# Designing a nanobody against a putative Se/S carrier protein

The starting design is a 125-residue nanobody (VHH) directed at a putative Se/S carrier protein-like domain-containing protein from Bacillota.

Target: MELYIITFKHGSYAVAAYNKLQGYGVRNIRASQTPFSIKGECDMCIKAYGQDTLDIVLDECKGRYPVSNVYQEVNENSRTYYRLLS

Starting design: EVQLQASGGGFVQPGGSLRLSCAASGYDSSIKYMGWFRQAPGKEREFVSAIYLGSSGSTYYADSVKGRFTISRDNSKNTVYLQMNSLRAEDTATYYCAPARRLSIAYHPGEIKYWGQGTQVTVSS

Folding the sequences together gives this model.
């Protein structure tokens, strides 16, 4: 299952979006600290596990919680990095 | 043009079961969910359950029906089902299916513009 990082224009949007999605029972999401290796992003993000979960989160955020970027976590051997998708 | 056909209602004793069907057609790709809703006399229409139409098929339920109702779908027939078990008198209502483009709209259906004919479910001893 792929891991996606959704960052927001402000960290408060990440928390608000997460709480709304949790209230609806959306599974496979977590509110988390944005990985330090992702430069230029606010400190809070949503982690979404799987592409359908990413789509659900983005649909709920559109027009309501300003998303900054979406990244995919990539694990190669013992290294983890984040590929910008948008 | 959206077409919605809810069916499968009936009269049942408390503790009984019914299975509702919703045949849907004519909705576009912006529709991401199919939902079940119900309205008892003198009450507002309320959310019962929803299913994400993407491949995960994620399901959502109102607290009042969790553990008793199961939503499912048949992608090949554009049909969504609601299996209702352990029925109670308070489940008596007209049941409707309707599409939604976002989960928040299913939970708060005031913006849903396409409502088909409902099917009556009556739970009484």
């Amino acid at each position: 299952m792929e891991l996606y990082i959704i960052t927001f224009k402000h960290g408060s949007y990440a928390v608000a979006a997460y709480n709304k999605l949790q209230g609806y029972g959306v599974r496979n999401i977590r509110a988390s600290q944005t990985p330090f290796s992702i430069k230029g992003e606010c400190d809070m993000c949503i982690k979404a596990y799987g592409q359908d979960t990413l789509d659900i989160v983005l649909d709920e955020c559109k027009g309501r919680y300003p998303v900054s970027n979406v990244y995919q976590e990539v694990n190669e051997n013992s290294r983890t990095y984040y590929r910008l998708l948008s | 043009e959206v077409q919605l056909q809810a069916s499968g209602g009936g009269f049942v004793q408390p503790g009984g079961s019914l299975r509702l069907s919703c045949a849907a057609s004519g909705y576009d790709s912006s529709i991401k969910y199919m939902g079940w809703f119900r309205q008892a006399p003198g009450k507002e229409r309320e959310f019962v359950s929803a299913i994400y139409l993407g491949s995960s098929g994620s399901t959502y339920y109102a607290d009042s029906v969790k553990g008793r109702f199961t939503i499912s779908r048949d992608n090949s027939k554009n049909t969504v089902y609601l299996q209702m078990n352990s029925l109670r008198a308070e489940d008596t209502a007209t049941y409707y299916c309707a599409p939604a483009r976002r989960l928040s709209i299913a939970y708060h259906p005031g913006e849903i513009k396409y409502w088909g004919q409902g099917t009556q479910v009556t739970v009484s001893s």

Numbering runs sequentially along each chain, without an antibody scheme. Among the binder's loops, CDR1 supplies Lys32, which forms a salt bridge with target Asp59. In CDR2, Tyr52 rests on target Asp52 and Ile56, while Ser55 and Ser56 hydrogen-bond to that aspartate. CDR3 gathers around target Tyr24 and Glu60, and framework Tyr60 covers target Gly25 and Val26.

All structures and effects are computed, and none is confirmed by experiment. Each trial alters the parent sequence, meaning the best binder so far, and is compared with it.

## 1. What does p.Gly54Arg do in CDR2?

Prediction: The modelled interface improves, and the substitution is kept. Like glycine, arginine only grazes target Asp52, though binder Lys32 now also packs against target Asp59. A positive charge plausibly suits this acidic surface.

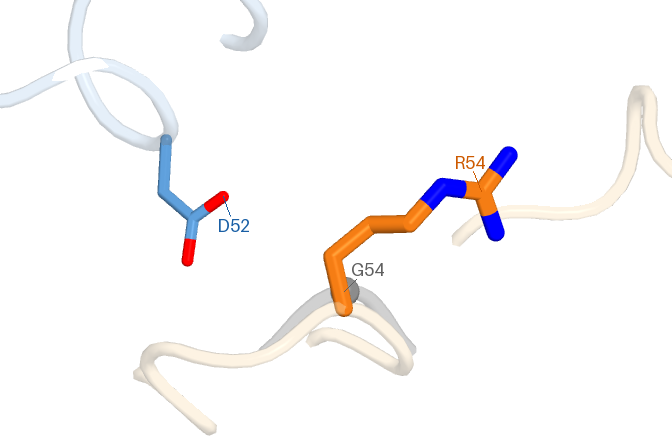
Close-up of p.Gly54Arg by target Asp52, with the old side chain gray, the new one orange and target residues blue. In every panel, a dashed line is a polar contact in that particular model; only those that persist from model to model count as bonds in the text.

## 2. What follows from p.Tyr52Lys, p.Ser56Phe and p.Arg102Tyr?

Prediction: The variant is predicted to bind far worse, with no reliable placement. In the parent sequence, binder Tyr52 and Ser56 engage target Asp52, and Arg102 lies on target Asp59. Phenylalanine cannot reproduce serine's side-chain hydrogen bonding, but no single substitution can be blamed.

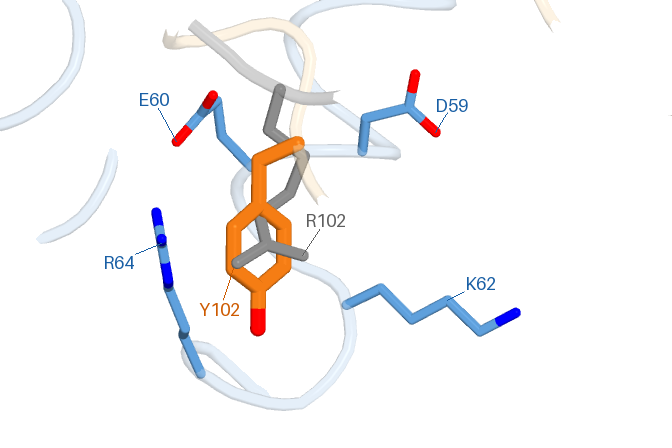
Close-up of p.Arg102Tyr with target Asp59, Glu60, Lys62 and Arg64.

## 3. How do p.Ser55Ala, p.Leu103Arg and p.Tyr107Phe fare together?

Prediction: They are predicted to impair binding severely, leaving the binder's position uncertain. They remove hydroxyls that bond to target Asp52 and the backbone of target Tyr24, and put a charge where leucine meets the Tyr24 ring. Their effects cannot be separated here.

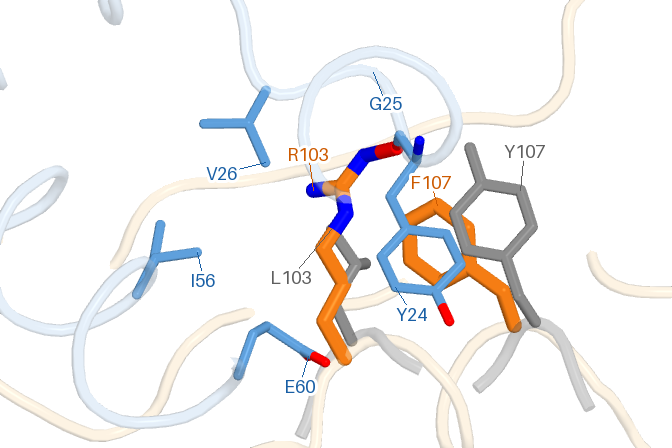
Close-up of p.Leu103Arg and p.Tyr107Phe with target Tyr24, Gly25, Val26, Ile56 and Glu60.

## 4. What about p.Leu103Glu alone, in CDR3?

Prediction: The modelled interface deteriorates sharply, and no dependable arrangement emerges. Leucine packs against target Tyr24 and makes a backbone hydrogen bond with target Glu60. Glutamate probably sacrifices that nonpolar packing while bringing like charges together.

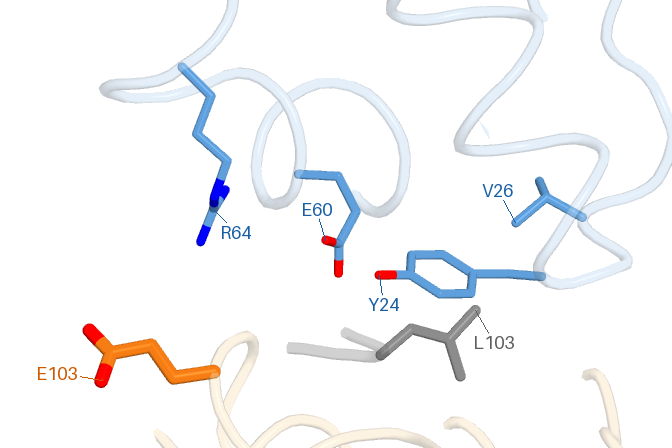
Close-up of p.Leu103Glu, overlaid on the earlier design's pose, with target Tyr24, Val26, Glu60 and Arg64.

## 5. What is the effect of p.Tyr33Leu in CDR1?

Prediction: This variant is predicted to bind much worse. Tyrosine only brushes target Ile56, leucine makes no lasting contact, and neighboring Lys32 stops packing on target Asp59. Tyrosine may support the surrounding loops.

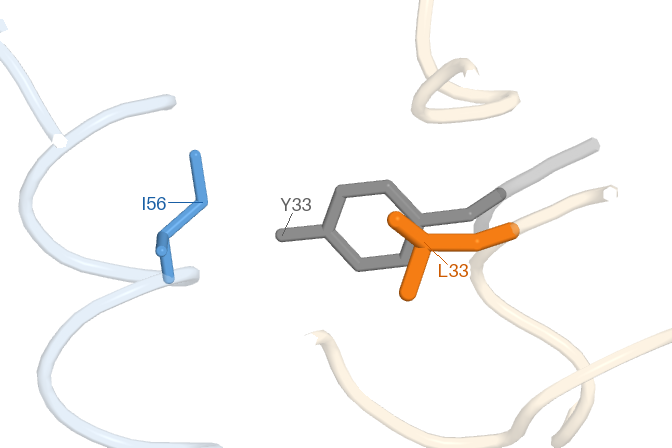
Close-up of p.Tyr33Leu with target Ile56.

## 6. What comes of p.Arg54Leu, p.Arg101Lys and p.Arg102Tyr?

Prediction: The set is predicted to impair binding. Leu54 still skims target Asp52, Lys101 loses arginine's faint contact with target Asp59, and Tyr102 keeps packing there. Shedding positive charge near the acidic surface may outweigh any relief from repulsion between binder Arg102 and target Arg64.

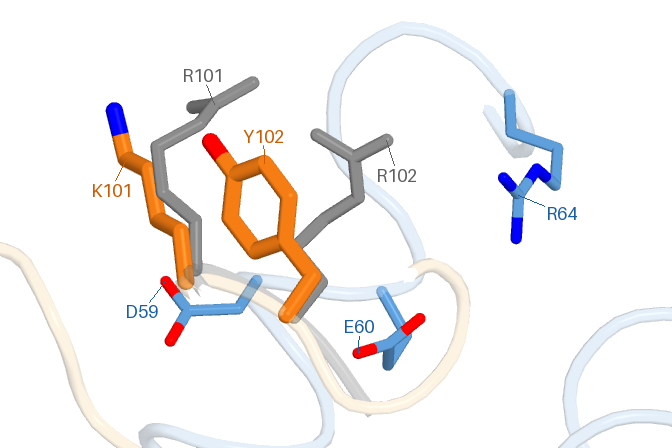
Close-up of p.Arg102Tyr and p.Arg101Lys with target Asp59, Glu60 and Arg64.

## 7. How do p.Arg54Gly, p.Ala100Gly and p.Tyr107Phe combine?

Prediction: The modelled interface deteriorates greatly. Phe107 stays against target Tyr24 without tyrosine's hydrogen bond, position 54 remains marginal, and position 100 stays clear of the target. Binder Arg102 even gains contacts, so the cost may lie in lost charge or glycine's flexibility.

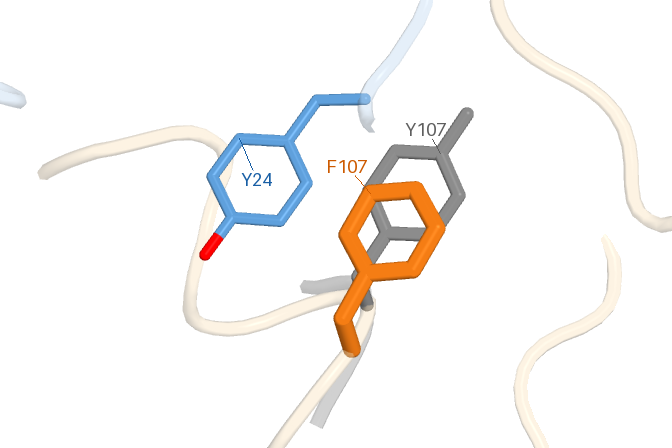
Close-up of p.Tyr107Phe with target Tyr24.

## 8. What does p.Tyr107Phe do by itself in CDR3?

Prediction: It is predicted to improve binding and joins the parent sequence. The ring still packs against target Tyr24, so the lost hydrogen bond to that residue's backbone appears dispensable. This points to the accompanying substitutions as the likely trouble in trials 3 and 7.

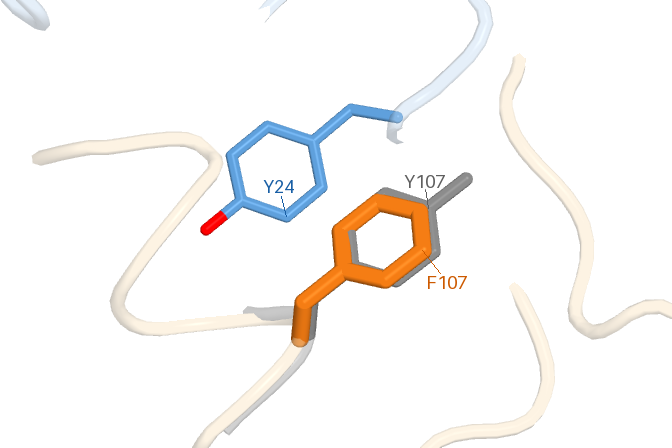
Close-up of p.Tyr107Phe on its own, beside target Tyr24.

## 9. What happens with p.Phe107Val?

Prediction: The binder is predicted to bind far worse. Valine still meets target Tyr24, but its short, branched side chain presumably covers much less of the ring.

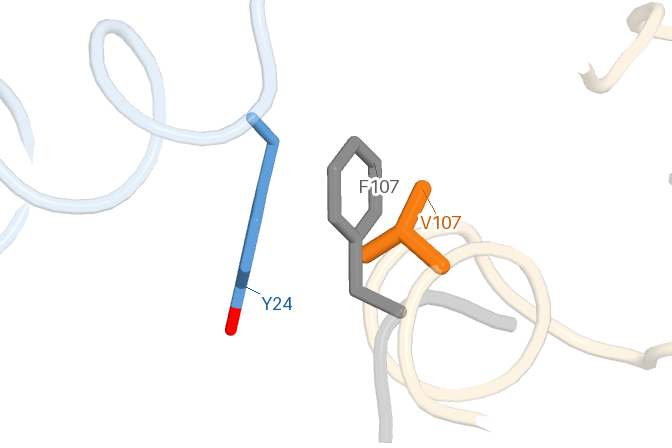
Close-up of p.Phe107Val with target Tyr24.

## 10. And with p.Phe107Ser?

Prediction: The modelled interface deteriorates steeply. Small, polar serine scarcely reaches target Tyr24, consistent with a need for broad nonpolar contact here.

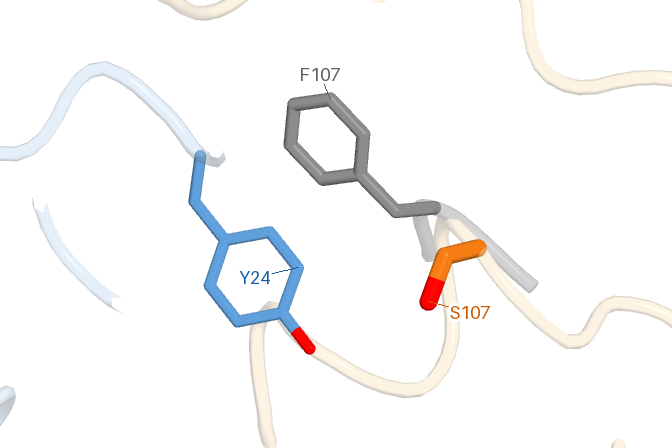
Close-up of p.Phe107Ser with target Tyr24.

## 11. Where do p.Tyr33Phe, p.Arg54Gly and p.Phe107Tyr lead?

Prediction: They are predicted to impair binding. Phe33 packs against target Ile56, and Tyr107 regains its hydrogen bond. However, glycine forfeits the salt bridge that Arg54 makes with target Asp55 in the current parent sequence. Undoing both earlier gains could explain the decline, leaving Phe33's own effect unknown.

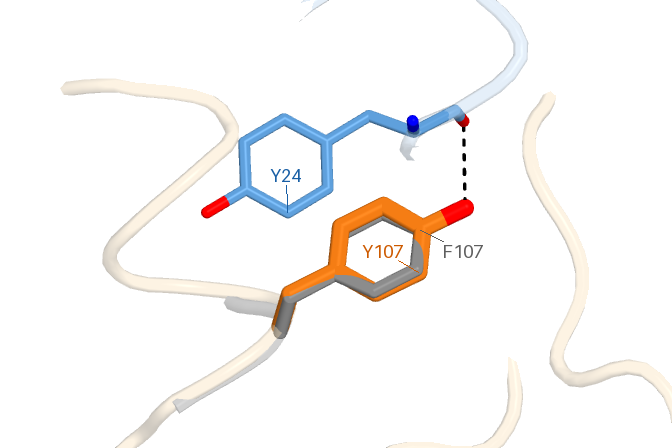
Close-up of p.Phe107Tyr with target Tyr24.

## 12. How does p.Tyr33His fare?

Prediction: The variant is predicted to bind much worse. Histidine, like tyrosine, only grazes target Ile56, so the contacts do not explain the drop. With the leucine result, it suggests that a larger aromatic ring matters structurally.

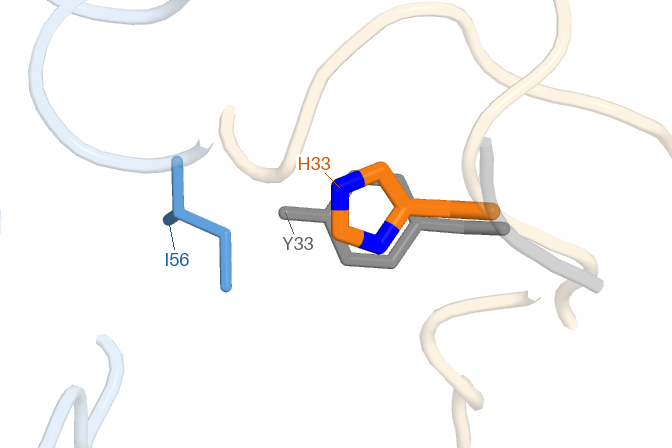
Close-up of p.Tyr33His with target Ile56.

## 13. What results from p.Ser56Lys, p.Ala100Gly and p.Arg102Asn?

Prediction: The modelled interface deteriorates drastically, and the binder cannot be placed with confidence. In the parent sequence, Ser56 fits closely against target Asp52, Arg102 rests on target Asp59, and Ala100 makes no stable contact. Lysine may be too long for serine's niche, though its effect is not isolated.

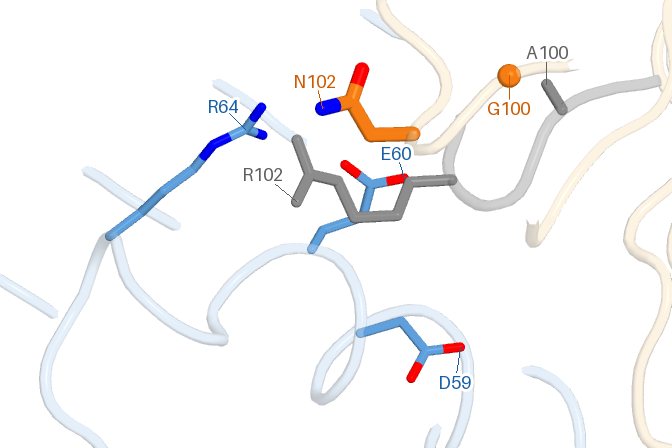
Close-up of p.Arg102Asn and p.Ala100Gly with target Asp59, Glu60 and Arg64.

## 14. What does p.Ser55Thr do in CDR2?

Prediction: Predicted binding is essentially unchanged, and serine stays. Threonine gives up the hydrogen bond to target Asp52 and only brushes it, suggesting that this bond contributes little.

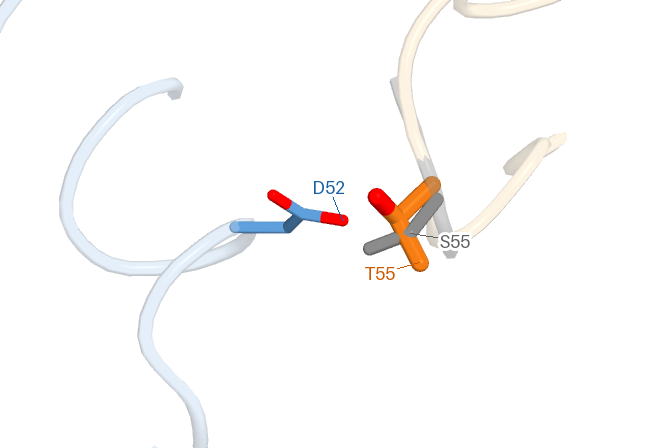
Close-up of p.Ser55Thr with target Asp52.

## 15. What is the effect of p.Lys32Ile in CDR1?

Prediction: It is predicted to impair binding heavily. Lysine packs against target Asp59 and forms a salt bridge with it, whereas uncharged isoleucine hardly reaches it. New hydrogen bonds from binder Arg102 and Ser104 apparently cannot replace that charge pair.

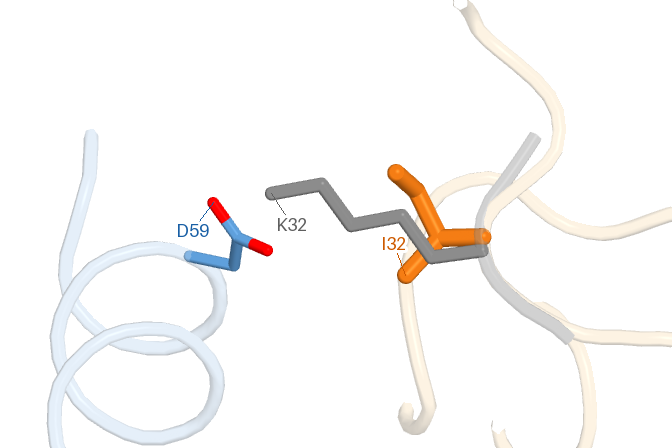
Close-up of p.Lys32Ile with target Asp59.

## 16. What about p.Phe107Ile?

Prediction: The variant is predicted to bind worse. Isoleucine keeps packing against target Tyr24, while binder Tyr60 loses contact with target Val26. The setback is milder than with valine or serine, suggesting that nonpolar bulk helps and a flat ring fits best.

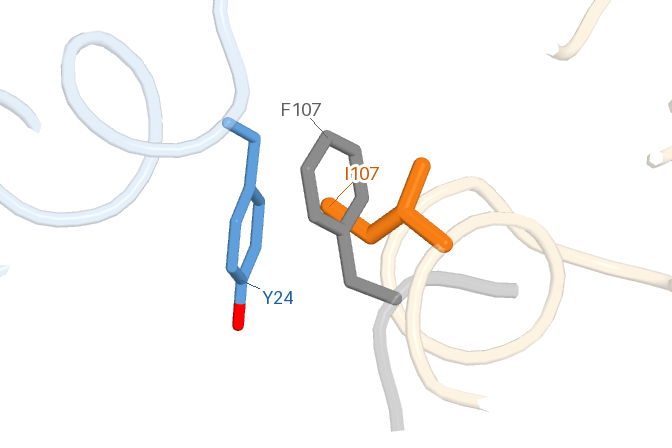
Close-up of p.Phe107Ile with target Tyr24.

## 17. What do p.Arg54Lys, p.Arg102His and p.His108Tyr do together?

Prediction: The modelled interface deteriorates a great deal. Lys54 keeps the charge but misses arginine's salt bridge to target Asp55. His102 only skims target Asp59 and Glu60, while Tyr108 preserves packing on target Tyr24. A looser hold on the acidic surface is a plausible cause.

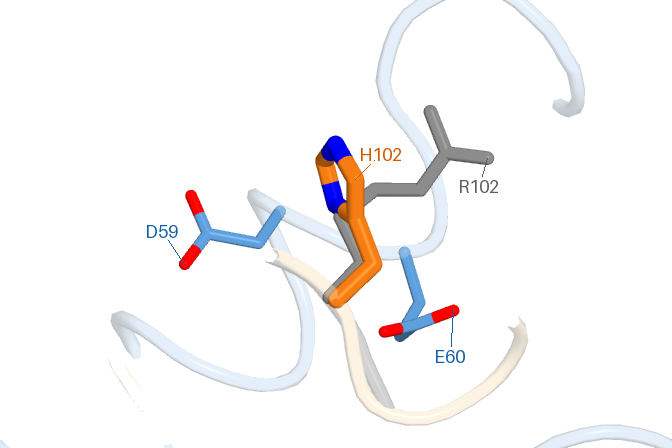
Close-up of p.Arg102His with target Asp59 and Glu60.

## 18. How do p.Arg102Asn, p.Leu103Ile and p.Ile105Glu fare in CDR3?

Prediction: They are predicted to improve binding, and all are kept. Asn102 retains packing on target Asp59 and adds a hydrogen bond to target Arg64. Ile103 packs against target Tyr24 and Glu60, without leucine's backbone hydrogen bond. Glu105 lightly touches target Arg64, where isoleucine had no lasting contact, and binder Ser104 gains a hydrogen bond to target Tyr24. Better charge matching around Arg64 may help, but the credit cannot be divided.

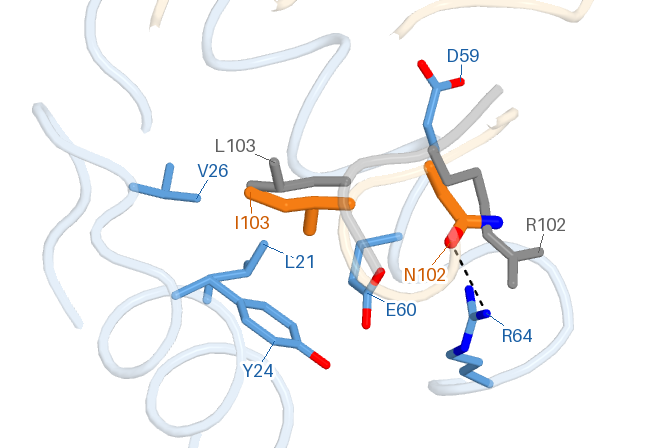
Close-up of p.Leu103Ile and p.Arg102Asn with target Leu21, Tyr24, Val26, Asp59, Glu60 and Arg64.

## What does this target want from a binder?

The best design overall carries p.Gly54Arg, p.Arg102Asn, p.Leu103Ile, p.Ile105Glu and p.Tyr107Phe. It is predicted to bind far better than the starting design, with a confidently modelled interface.

Final design: EVQLQASGGGFVQPGGSLRLSCAASGYDSSIKYMGWFRQAPGKEREFVSAIYLRSSGSTYYADSVKGRFTISRDNSKNTVYLQMNSLRAEDTATYYCAPARNISEAFHPGEIKYWGQGTQVTVSS

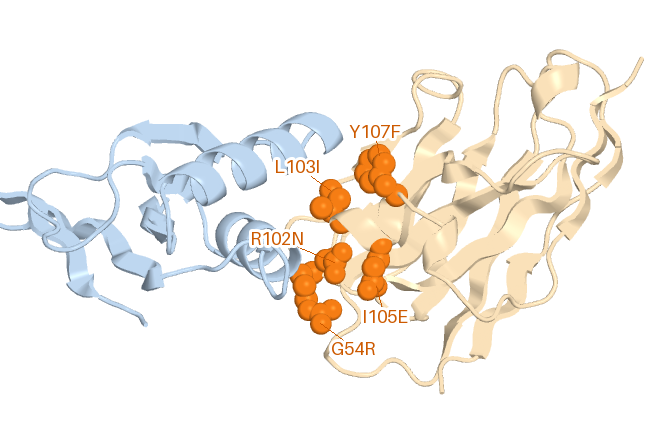
The whole final complex, with the target pale blue, the binder pale orange and side chains that differ from the start as orange spheres.

Around target Tyr24, the predictions favor nonpolar packing from binder Phe107 and from isoleucine or leucine at 103, with Ser104 hydrogen-bonding to target Tyr24 and Glu60. Along the acidic helix, they favor binder Lys32 opposite target Asp59 and Arg54 near target Asp55. Binder Tyr52 and Ser56 remain against target Asp52, though neither is tested alone, and position 55 accepts serine or threonine. Near target Arg64, neutral Asn102 and acidic Glu105 are favored as a set with Ile103.

The predictions argue against charge at binder position 103, small or aliphatic side chains at 107, losing the lysine at 32, and replacing Tyr33 with leucine or histidine.